Biochemist: The target is a PadR family transcriptional regulator from unclassified Nocardioides, and the binder is an 87-residue minibinder.
Target sequence: MERVSTSLLKVGTALLASPHSVHWGYELSRSTGVRAGTMYPILGRMLDSGWLHDGWEEPGSNGGRPPRRYYRLTEVGIAELTSLLAARSVPRSNGVKSARPQVGRA
Starting binder sequence: MLTIDDVMDIIVKKLYGYDNMELKEKGENRAKLYTSSAKSPSDRFEIIIEKLSDGRFKVELKPKNEKIKSDKDLEEIIKEVNELVNQ

Predicted structure:
Amino acid sequence: MERVSTSLLKVGTALLASPHSVHWGYELSRSTGVRAGTMYPILGRMLDSGWLHDGWEEPGSNGGRPPRRYYRLTEVGIAELTSLLAARSVPRSNGVKSARPQVGRA
Amino acid sequence: MLTIDDVMDIIVKKLYGYDNMELKEKGENRAKLYTSSAKSPSDRFEIIIEKLSDGRFKVELKPKNEKIKSDKDLEEIIKEVNELVNQ
């Protein structure tokens, strides 16, 4: 939790797969395999950073249960997560036999 | 048998993600979460999960300050969690 984690990358990937849709924390947890104890702090940090904004379902729509909180990426969030994932998301491509570093050196 | 993470998953499932949860503390035998009332989101609550030495759990709900009114929906959910995790 001290830095960019695998869980953050999983959540970011799931959000960016549908960047203009609403998301729910429980649904994200289920689809990514990121457990609730990790998921909700990640969502909180994204809200605090302005990467997400949230809203609430209409009261009464859930048979007496409280309305669900939903999340949507902001334009800032799309940009920041895209950049973050590009820097880290292709470890296989970047880590694929980096046996041959850039020879042209420049 | 159950872990702190298992209890947190149960709580989240019961809440259906309606809250603004913030994890303040997480260890092997204790966790503290903040959550908000859906009806009054500025009203913050603590959920304190403690794994006892015998493997049972104690799950408490406390308002963040004394001015916050109780939230019957959250209280009922926490009561159900305690019953479920200690059966």
């Amino acid at each position: 939790m001290e830095r960019v984690s695998t869980s953050l990358l999983k959540v970011g990937t799931a959000l960016l797969a549908s960047p203009h849709s609403v998301h729910w924390g429980y649904e994200l947890s289920r689809s990514t395999g990121v457990r609730a104890g990790t998921m909700y702090p990640i969502l909180g940090r994204m809200l605090d950073s302005g990467w997400l904004h949230d809203g609430w379902e209409e009261p009464g729509s859930n048979g007496g249960r409280p309305p669900r909180r939903y999340y949507r990426l902001t334009e800032v969030g799309i940009a920041e997560l895209t950049s973050l994932l590009a820097a880290r998301s292709v470890p296989r491509s970047n880590g694929v036999k980096s046996a041959r570093p850039q020879v042209g050196r420049a | 048998m159950l872990t702190i993470d298992d209890v947190m998953d149960i709580i989240v499932k019961k809440l259906y993600g309606y809250d603004n949860m913030e994890l303040k503390e997480k260890g092997e035998n204790r966790a503290k979460l903040y959550t908000s009332s859906a009806k009054s989101p500025s009203d913050r609550f603590e959920i304190i999960i403690e794994k006892l030495s015998d493997g049972r759990f104690k799950v408490e709900l406390k308002p963040k300050n004394e001015k916050i009114k109780s939230d019957k929906d959250l209280e009922e959910i926490i009561k159900e969690v305690n019953e479920l995790v200690n059966q």
Every structure and binding effect we discuss is computed; none has been measured. Take Y16F + D19K first. Tyr16 is on the binder's helix 1 and loses only its hydroxyl; Asp19, in the loop after that helix, swaps a negative charge for a positive one. How does the design fare?

Structural biologist: It is predicted to bind worse, so the start remains the current lead. Neither the start nor this design has a placement on the target that the model trusts, so no contact can explain the drop, and the two mutations can't be separated.

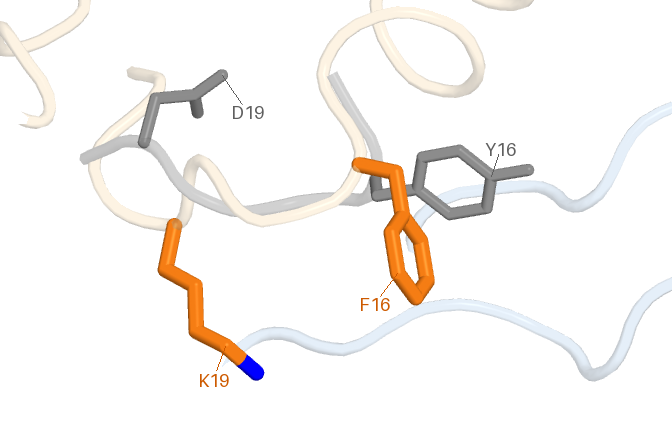
Close-up of Y16F + D19K, old side chains gray and new ones orange; target residues would be blue, but none is close enough to be drawn. Here and below, any dashes link polar atoms that lie close in one sampled model; the discussion ignores those that don't recur across predictions.

Biochemist: Next is Y16Q + Y18R + M21W. Two helix 1 tyrosines become polar or charged, and a loop methionine becomes a large aromatic. What is predicted?

Structural biologist: This design is also predicted to bind worse, and the start stays in the lead. There is still no reliable placement. One possible reason is the loss of two aromatic rings from the helix, but Trp21 changed too.

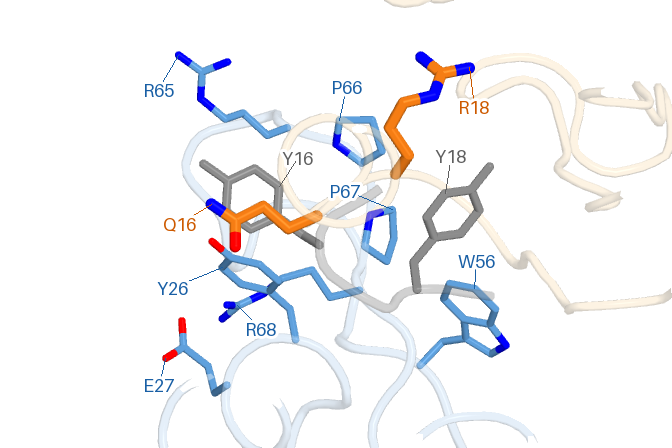
Close-up of Y16Q and Y18R, with target residues Tyr26, Glu27, Trp56, Arg65, Pro66, Pro67 and Arg68.

Biochemist: Now D19I + N20T, both in the loop between helix 1 and strand 1. A charged side chain becomes greasy, and an amide becomes a small hydroxyl.

Structural biologist: The pair is predicted to be roughly neutral, and the lead is unchanged. Without a trusted pose, we can't tell whether these residues are idle or whether two effects cancel.

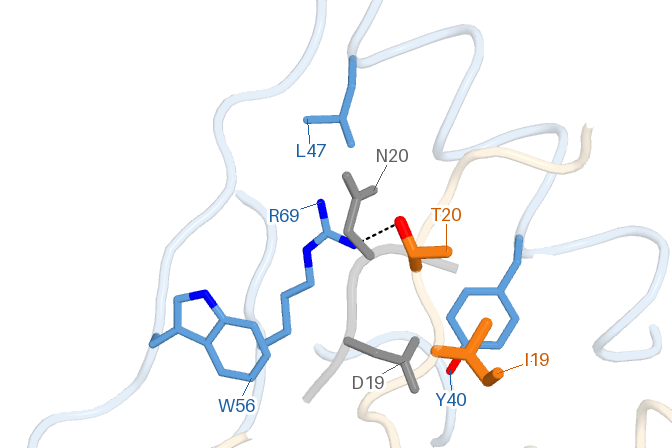
Close-up of D19I and N20T, with target residues Tyr40, Leu47, Trp56 and Arg69.

Biochemist: Then D5S + N20D + D73N. Helix 1 and helix 2 each lose an acidic side chain, while the loop gains one.

Structural biologist: It is predicted to bind worse, so the start is kept again. The contacts are no help here either, and blame can't be assigned among the three.

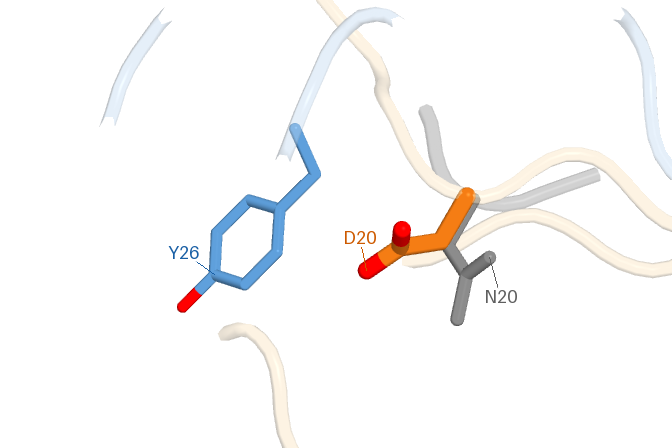
Close-up of N20D, the old binder laid onto the new pose, with target residue Tyr26.

Biochemist: Consider V12A + G17K + P41I. Helix 1 gets a smaller side chain at 12 and a long, charged one at 17, and the loop after strand 2 trades proline for isoleucine.

Structural biologist: This design is predicted to bind much better, and all three mutations are carried forward. The binder now has a modelled position. Ile41 rests against the target's Trp56 and Pro67, Ala12 lightly meets Tyr26 and Ala36, and Lys17 lightly meets Arg65, Pro66 and Arg68. Ile41 probably suits its greasy surroundings, though the gain belongs to the trio.

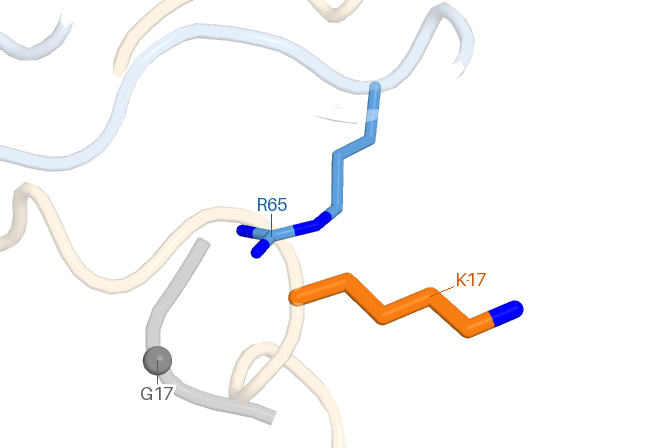
Close-up of G17K, the old binder laid onto the new pose, with target residue Arg65.

Biochemist: On that lead, A38R + I41P puts a large positive side chain at 38 and restores the original proline at 41. Both are in the loop after strand 2.

Structural biologist: It is predicted to bind worse, and Ala38 and Ile41 stay. Arg38 still touches the target's Pro66, as Ala38 did. Pro41 keeps Trp56 but loses Pro67, perhaps because it offers less greasy surface than isoleucine. A backbone hydrogen bond between the binder's Asp19 and the target's Arg69 also disappears.

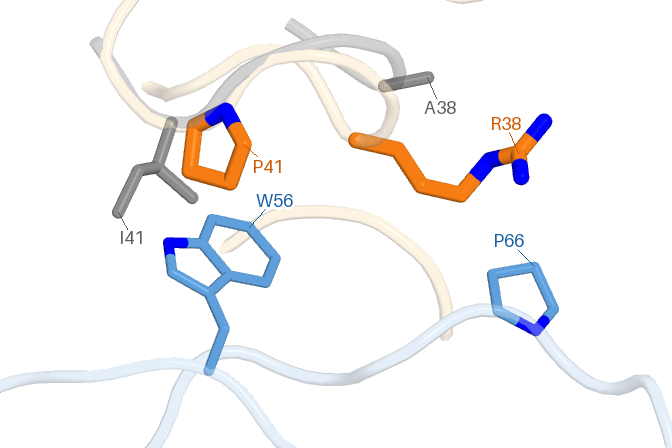
Close-up of A38R and I41P, the old binder laid onto the new pose, with target residues Trp56 and Pro66.

Biochemist: D9N + Y18K works on helix 1. Asn9 is nearly the size of aspartate but neutral; Lys18 replaces an aromatic ring with a flexible, charged chain.

Structural biologist: The prediction is much worse binding, so both original residues remain. In the lead, Asp9 forms a salt bridge with the target's Arg35 and its side chain hydrogen-bonds to the backbone of Ala36, while Tyr18 lies against Pro66. The variant has no trusted pose. A neutral Asn9 can't pair with Arg35's charge, which is a likely part of the loss.

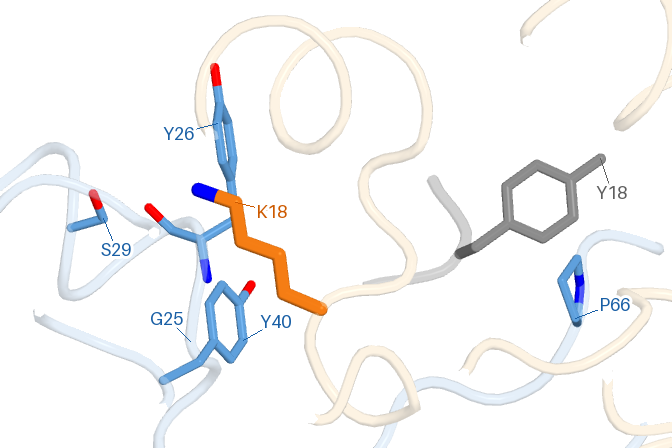
Close-up of Y18K, the variant laid onto the earlier design's pose, with target residues Gly25, Tyr26, Ser29, Tyr40 and Pro66.

Biochemist: D9S + Y16F returns to position 9 with a smaller, neutral side chain, and again removes the hydroxyl of Tyr16.

Structural biologist: Again, binding is predicted to be much worse, and the lead holds. Tyr16 packs against the target's Tyr26 in the lead, but the variant's placement can't be trusted. Serine, like asparagine, lacks the charge to pair with Arg35, which probably matters. What Y16F adds is unclear, since phenylalanine keeps the ring.

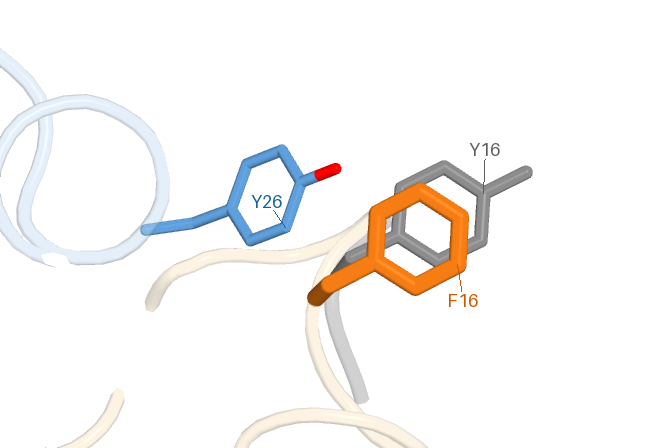
Close-up of Y16F, with target residue Tyr26.

Biochemist: L23V + A38S is a gentle pair: a slightly shorter greasy side chain on strand 1, and a small hydroxyl in the loop after strand 2.

Structural biologist: It is predicted to bind much better, and both mutations join the lead. Val23 still packs on the target's Pro41, as Leu23 did, and Ser38 touches Pro66 more lightly than Ala38. Elsewhere, the binder's Lys26 now packs on Gly37. Those shifts look too small to account for so large a gain.

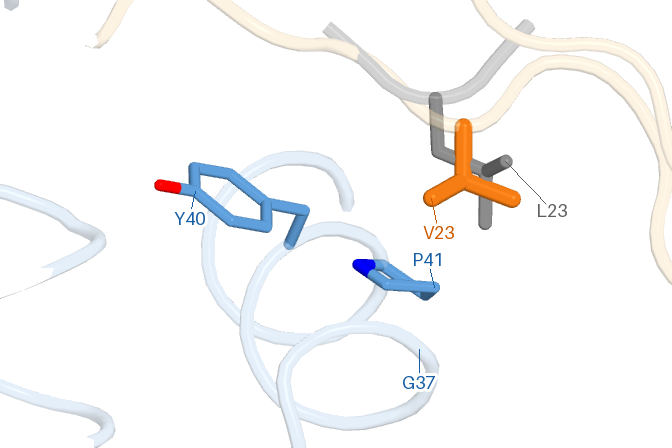
Close-up of L23V, with target residues Gly37, Tyr40 and Pro41.

Biochemist: K13E + S36A + E83K reverses the charge at two helical positions, 13 and 83, and strips a hydroxyl from strand 2.

Structural biologist: Together they are predicted to be close to harmless, with no gain, so the lead is unchanged. Glu13 still packs on the target's Tyr26, as Lys13 did. Ser36 only grazed Trp56, and residue 83 has no lasting contact in either version. Contact with Tyr26 apparently doesn't depend on the sign of the charge at 13.

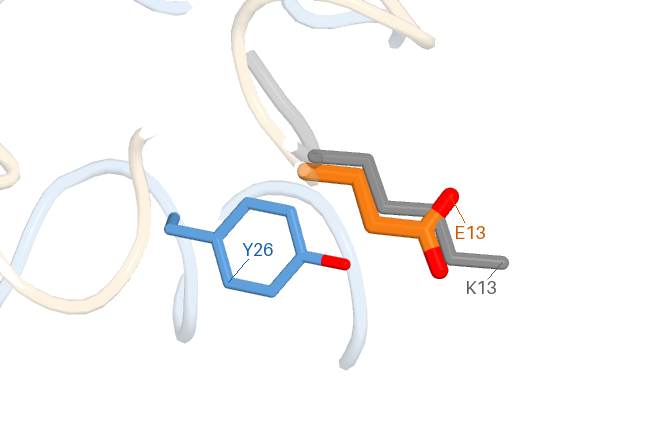
Close-up of K13E, with target residue Tyr26.

Biochemist: Next, Y16K + M21P + V23L. Helix 1 loses an aromatic ring, the loop gains a rigid proline, and strand 1 goes back to its original leucine.

Structural biologist: The design is predicted to bind much worse and is dropped. In the lead, Tyr16 packs on the target's Tyr26, Met21 on Tyr40 and Val23 on Pro41; here no placement is reliable. Lysine has no ring to set against Tyr26, a plausible contributor, but three changes are tangled together.

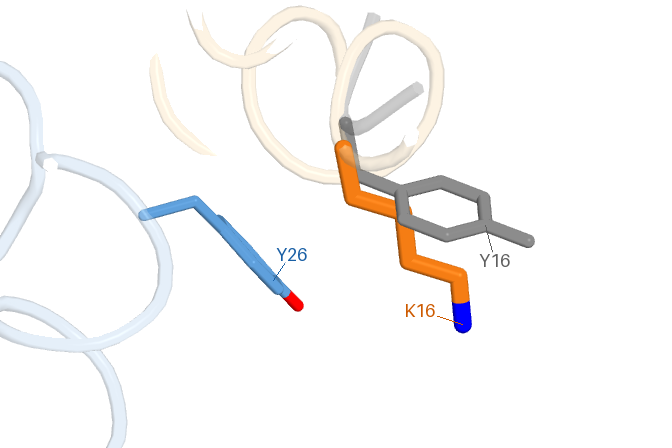
Close-up of Y16K, with target residue Tyr26.

Biochemist: Y16K + M21P untangles them a little, because Val23 stays. Does that change the picture?

Structural biologist: No, it is still predicted to bind much worse, and the lead stands. So Y16K and M21P are enough for a large loss without V23L. Again no trusted pose survives. Proline is stiffer and shorter than methionine, so it may serve poorly beside Tyr40, but the two mutations remain unseparated.

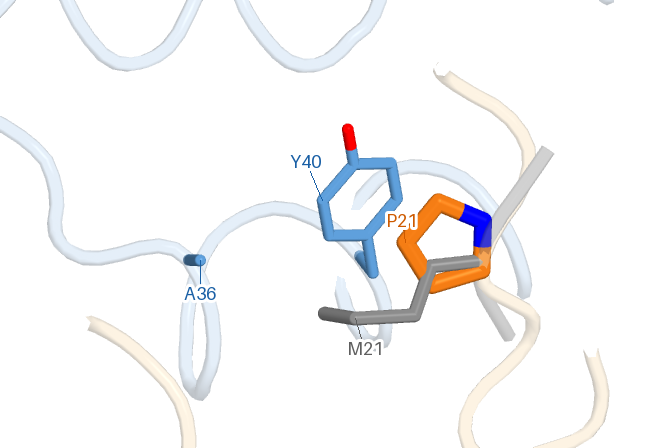
Close-up of M21P, with target residues Ala36 and Tyr40.

Biochemist: M8S + K17Q + E22V shortens a greasy helix 1 side chain, neutralizes the lysine at 17 and replaces an acidic residue on strand 1 with a greasy one.

Structural biologist: Binding is predicted to be much worse, so none is kept. The lead has Met8 against the target's Gly37, Lys17 against Arg65 and Glu22 in a salt bridge with Arg69. The variant has no dependable pose. Valine can't replace Glu22's charge, which likely contributes.

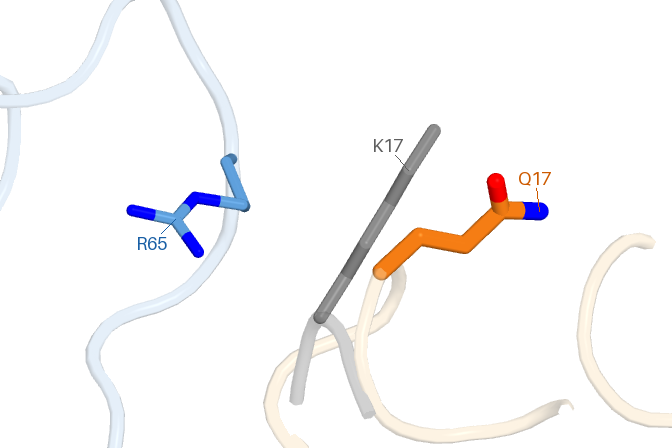
Close-up of K17Q, the variant laid onto the earlier design's pose, with target residue Arg65.

Biochemist: Y18D + K26N puts an acid where helix 1 had a ring, and a shorter, neutral side chain on strand 1.

Structural biologist: The pair is predicted to bind worse, and the lead stays. Asp18 keeps Pro66 and gains a salt bridge with the target's Arg65. Asn26 still hydrogen-bonds to Gly37's backbone but no longer packs on that residue, probably because it is shorter. Met8 and Ser38 pick up packing on Ala36 and Pro66, yet Glu22 loses its salt bridge with Arg69. A new charge pair is no guarantee of a better prediction.

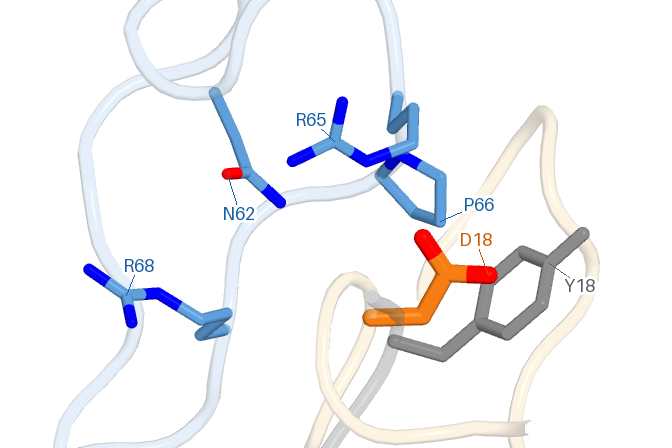
Close-up of Y18D, with target residues Asn62, Arg65, Pro66 and Arg68.

Biochemist: D9L + S38D moves an acid, in effect: helix 1 loses one to leucine, and the loop after strand 2 gains one.

Structural biologist: It is predicted to bind much worse, and neither mutation is kept. No trusted pose remains, so Asp9's links to the target's Arg35 and Ala36 are gone, along with Ser38's light touch on Pro66. Leucine can neither pair with Arg35 nor hydrogen-bond through its side chain, a likely cause of at least some of the loss.

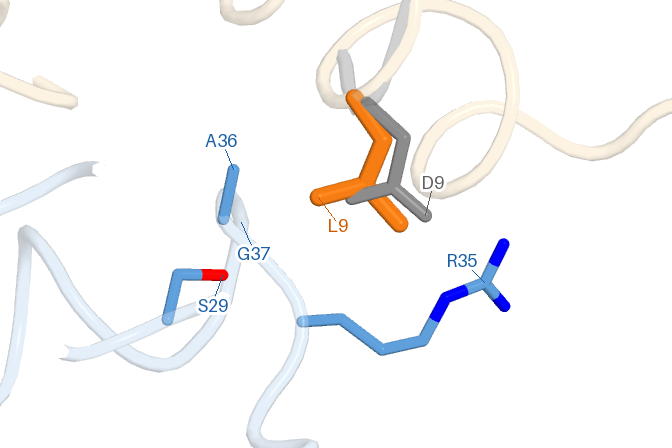
Close-up of D9L, the variant laid onto the earlier design's pose, with target residues Ser29, Arg35, Ala36 and Gly37.

Biochemist: D9E + V23M keeps the negative charge at 9 but on a longer side chain, and puts a longer greasy one at 23.

Structural biologist: Even so, it is predicted to bind much worse. Glu9 still packs on Arg35 and hydrogen-bonds to Ala36's backbone, but the salt bridge is no longer seen. Met23 stays on Pro41, while Lys13 and Lys26 lose their packing on Tyr26 and Gly37. Perhaps the longer acid fits this spot less well; V23M could also share the blame.

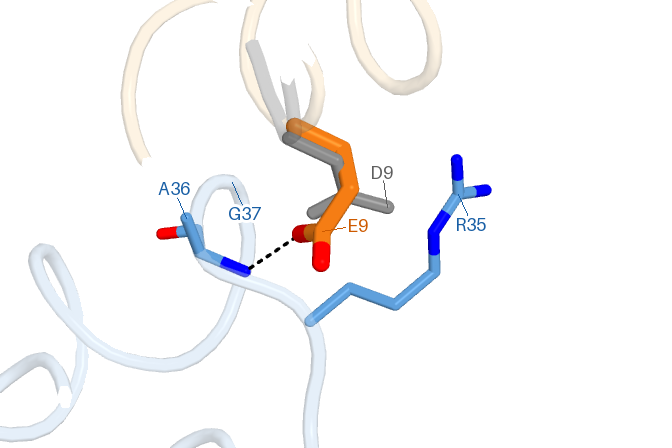
Close-up of D9E, with target residues Arg35, Ala36 and Gly37.

Biochemist: M21W + E22D + S36N brings a bulky ring to the loop, a shorter acid to strand 1 and an amide to strand 2.

Structural biologist: The design is predicted to bind worse, and the lead holds. Its contacts look healthy: Trp21 keeps the target's Tyr40 and adds Ala36, Asp22 keeps the salt bridge with Arg69, and Asn36 trades a light touch on Trp56 for light touches on Pro66 and Pro67. They don't explain the loss.

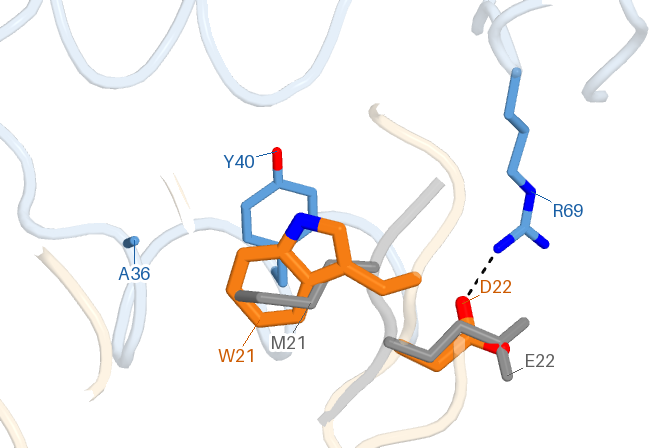
Close-up of M21W and E22D, with target residues Ala36, Tyr40 and Arg69.

Biochemist: M8K + K13T + S36F gives helix 1 a charge at 8 and removes one at 13, then adds a large ring on strand 2.

Structural biologist: This one is predicted to bind much worse and is set aside. The binder shifts on the target, and none of the three new side chains holds a lasting contact. Asp6 and Asp9 both lose their salt bridges with Arg35. A charged lysine is probably a poor stand-in for greasy Met8 against Gly37, though the other two changes may matter as well.

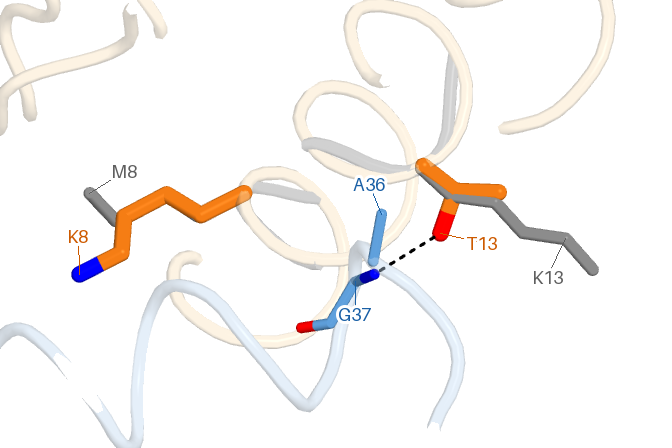
Close-up of M8K and K13T, the old binder laid onto the new pose, with target residues Ala36 and Gly37.

Biochemist: Finally, D19N + E22L + K26R. Two acids, one in the loop and one on strand 1, become neutral, and a strand lysine becomes arginine.

Structural biologist: It is predicted to bind much worse, so the lead is final. There, Asp19's side chain hydrogen-bonds to Tyr40 and to the backbone of Gly25 and Tyr26, and its own backbone bonds with that of Arg69. Asn19 keeps no lasting contact. Leu22 packs on Tyr40 instead of pairing with Arg69, and Arg26 barely reaches Gly37. Losing two negative charges near Arg68 and Arg69 probably hurts.

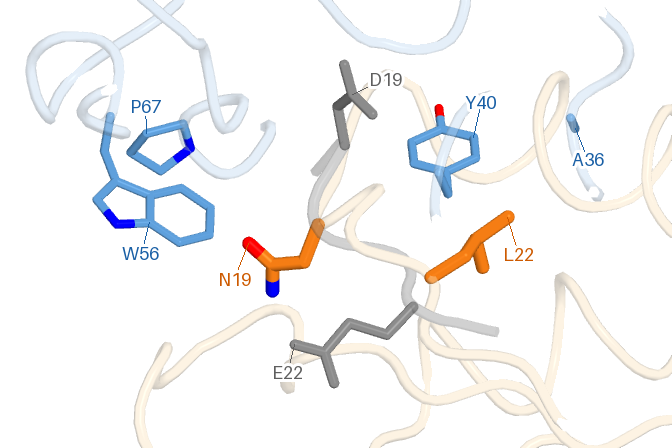
Close-up of D19N and E22L, the old binder laid onto the new pose, with target residues Ala36, Tyr40, Trp56 and Pro67.

Biochemist: Which design comes out best overall?

Structural biologist: The one carrying V12A + G17K + L23V + A38S + P41I, predicted to bind much better than the start, with a confident modelled interface.
Final binder sequence: MLTIDDVMDIIAKKLYKYDNMEVKEKGENRAKLYTSSSKSISDRFEIIIEKLSDGRFKVELKPKNEKIKSDKDLEEIIKEVNELVNQ

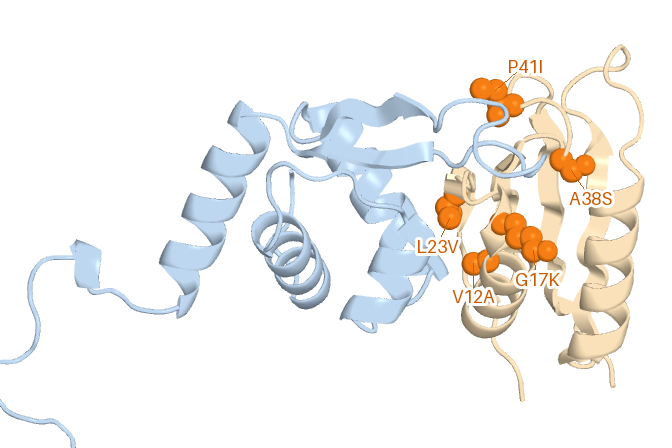
The whole final complex, target pale blue and binder pale orange, with the side chains that differ from the start as orange spheres.

Biochemist: So what does this target want from a binder?

Structural biologist: The predictions favor acids facing its arginines. Asp9, helped by Asp6, answers Arg35; Asn, Ser, Leu and even Glu at 9 all came with large losses, always alongside another mutation. Glu22 answers Arg69, and Val or Leu there accompanied large losses. Asp19 suits the loop in the final pose, although D19I + N20T looked neutral before any pose was trusted.

Biochemist: And the uncharged surfaces?

Structural biologist: They favor tyrosine at 16 against Tyr26 and at 18 against Pro66, since no replacement tried at either appeared in a better design. Met8 and Met21 suit Gly37 and Tyr40, a compact Val23 suits Pro41, and Ile41 suits Trp56 and Pro67. Lys26 fits Gly37 better than Asn or Arg appears to. Position 13 looks more tolerant, at least of glutamate. The things to avoid are neutralizing the acids at 9 and 22, putting lysine at 8, 16 or 18, and proline at 21. Because mutations were nearly always combined, these are preferences to test one at a time.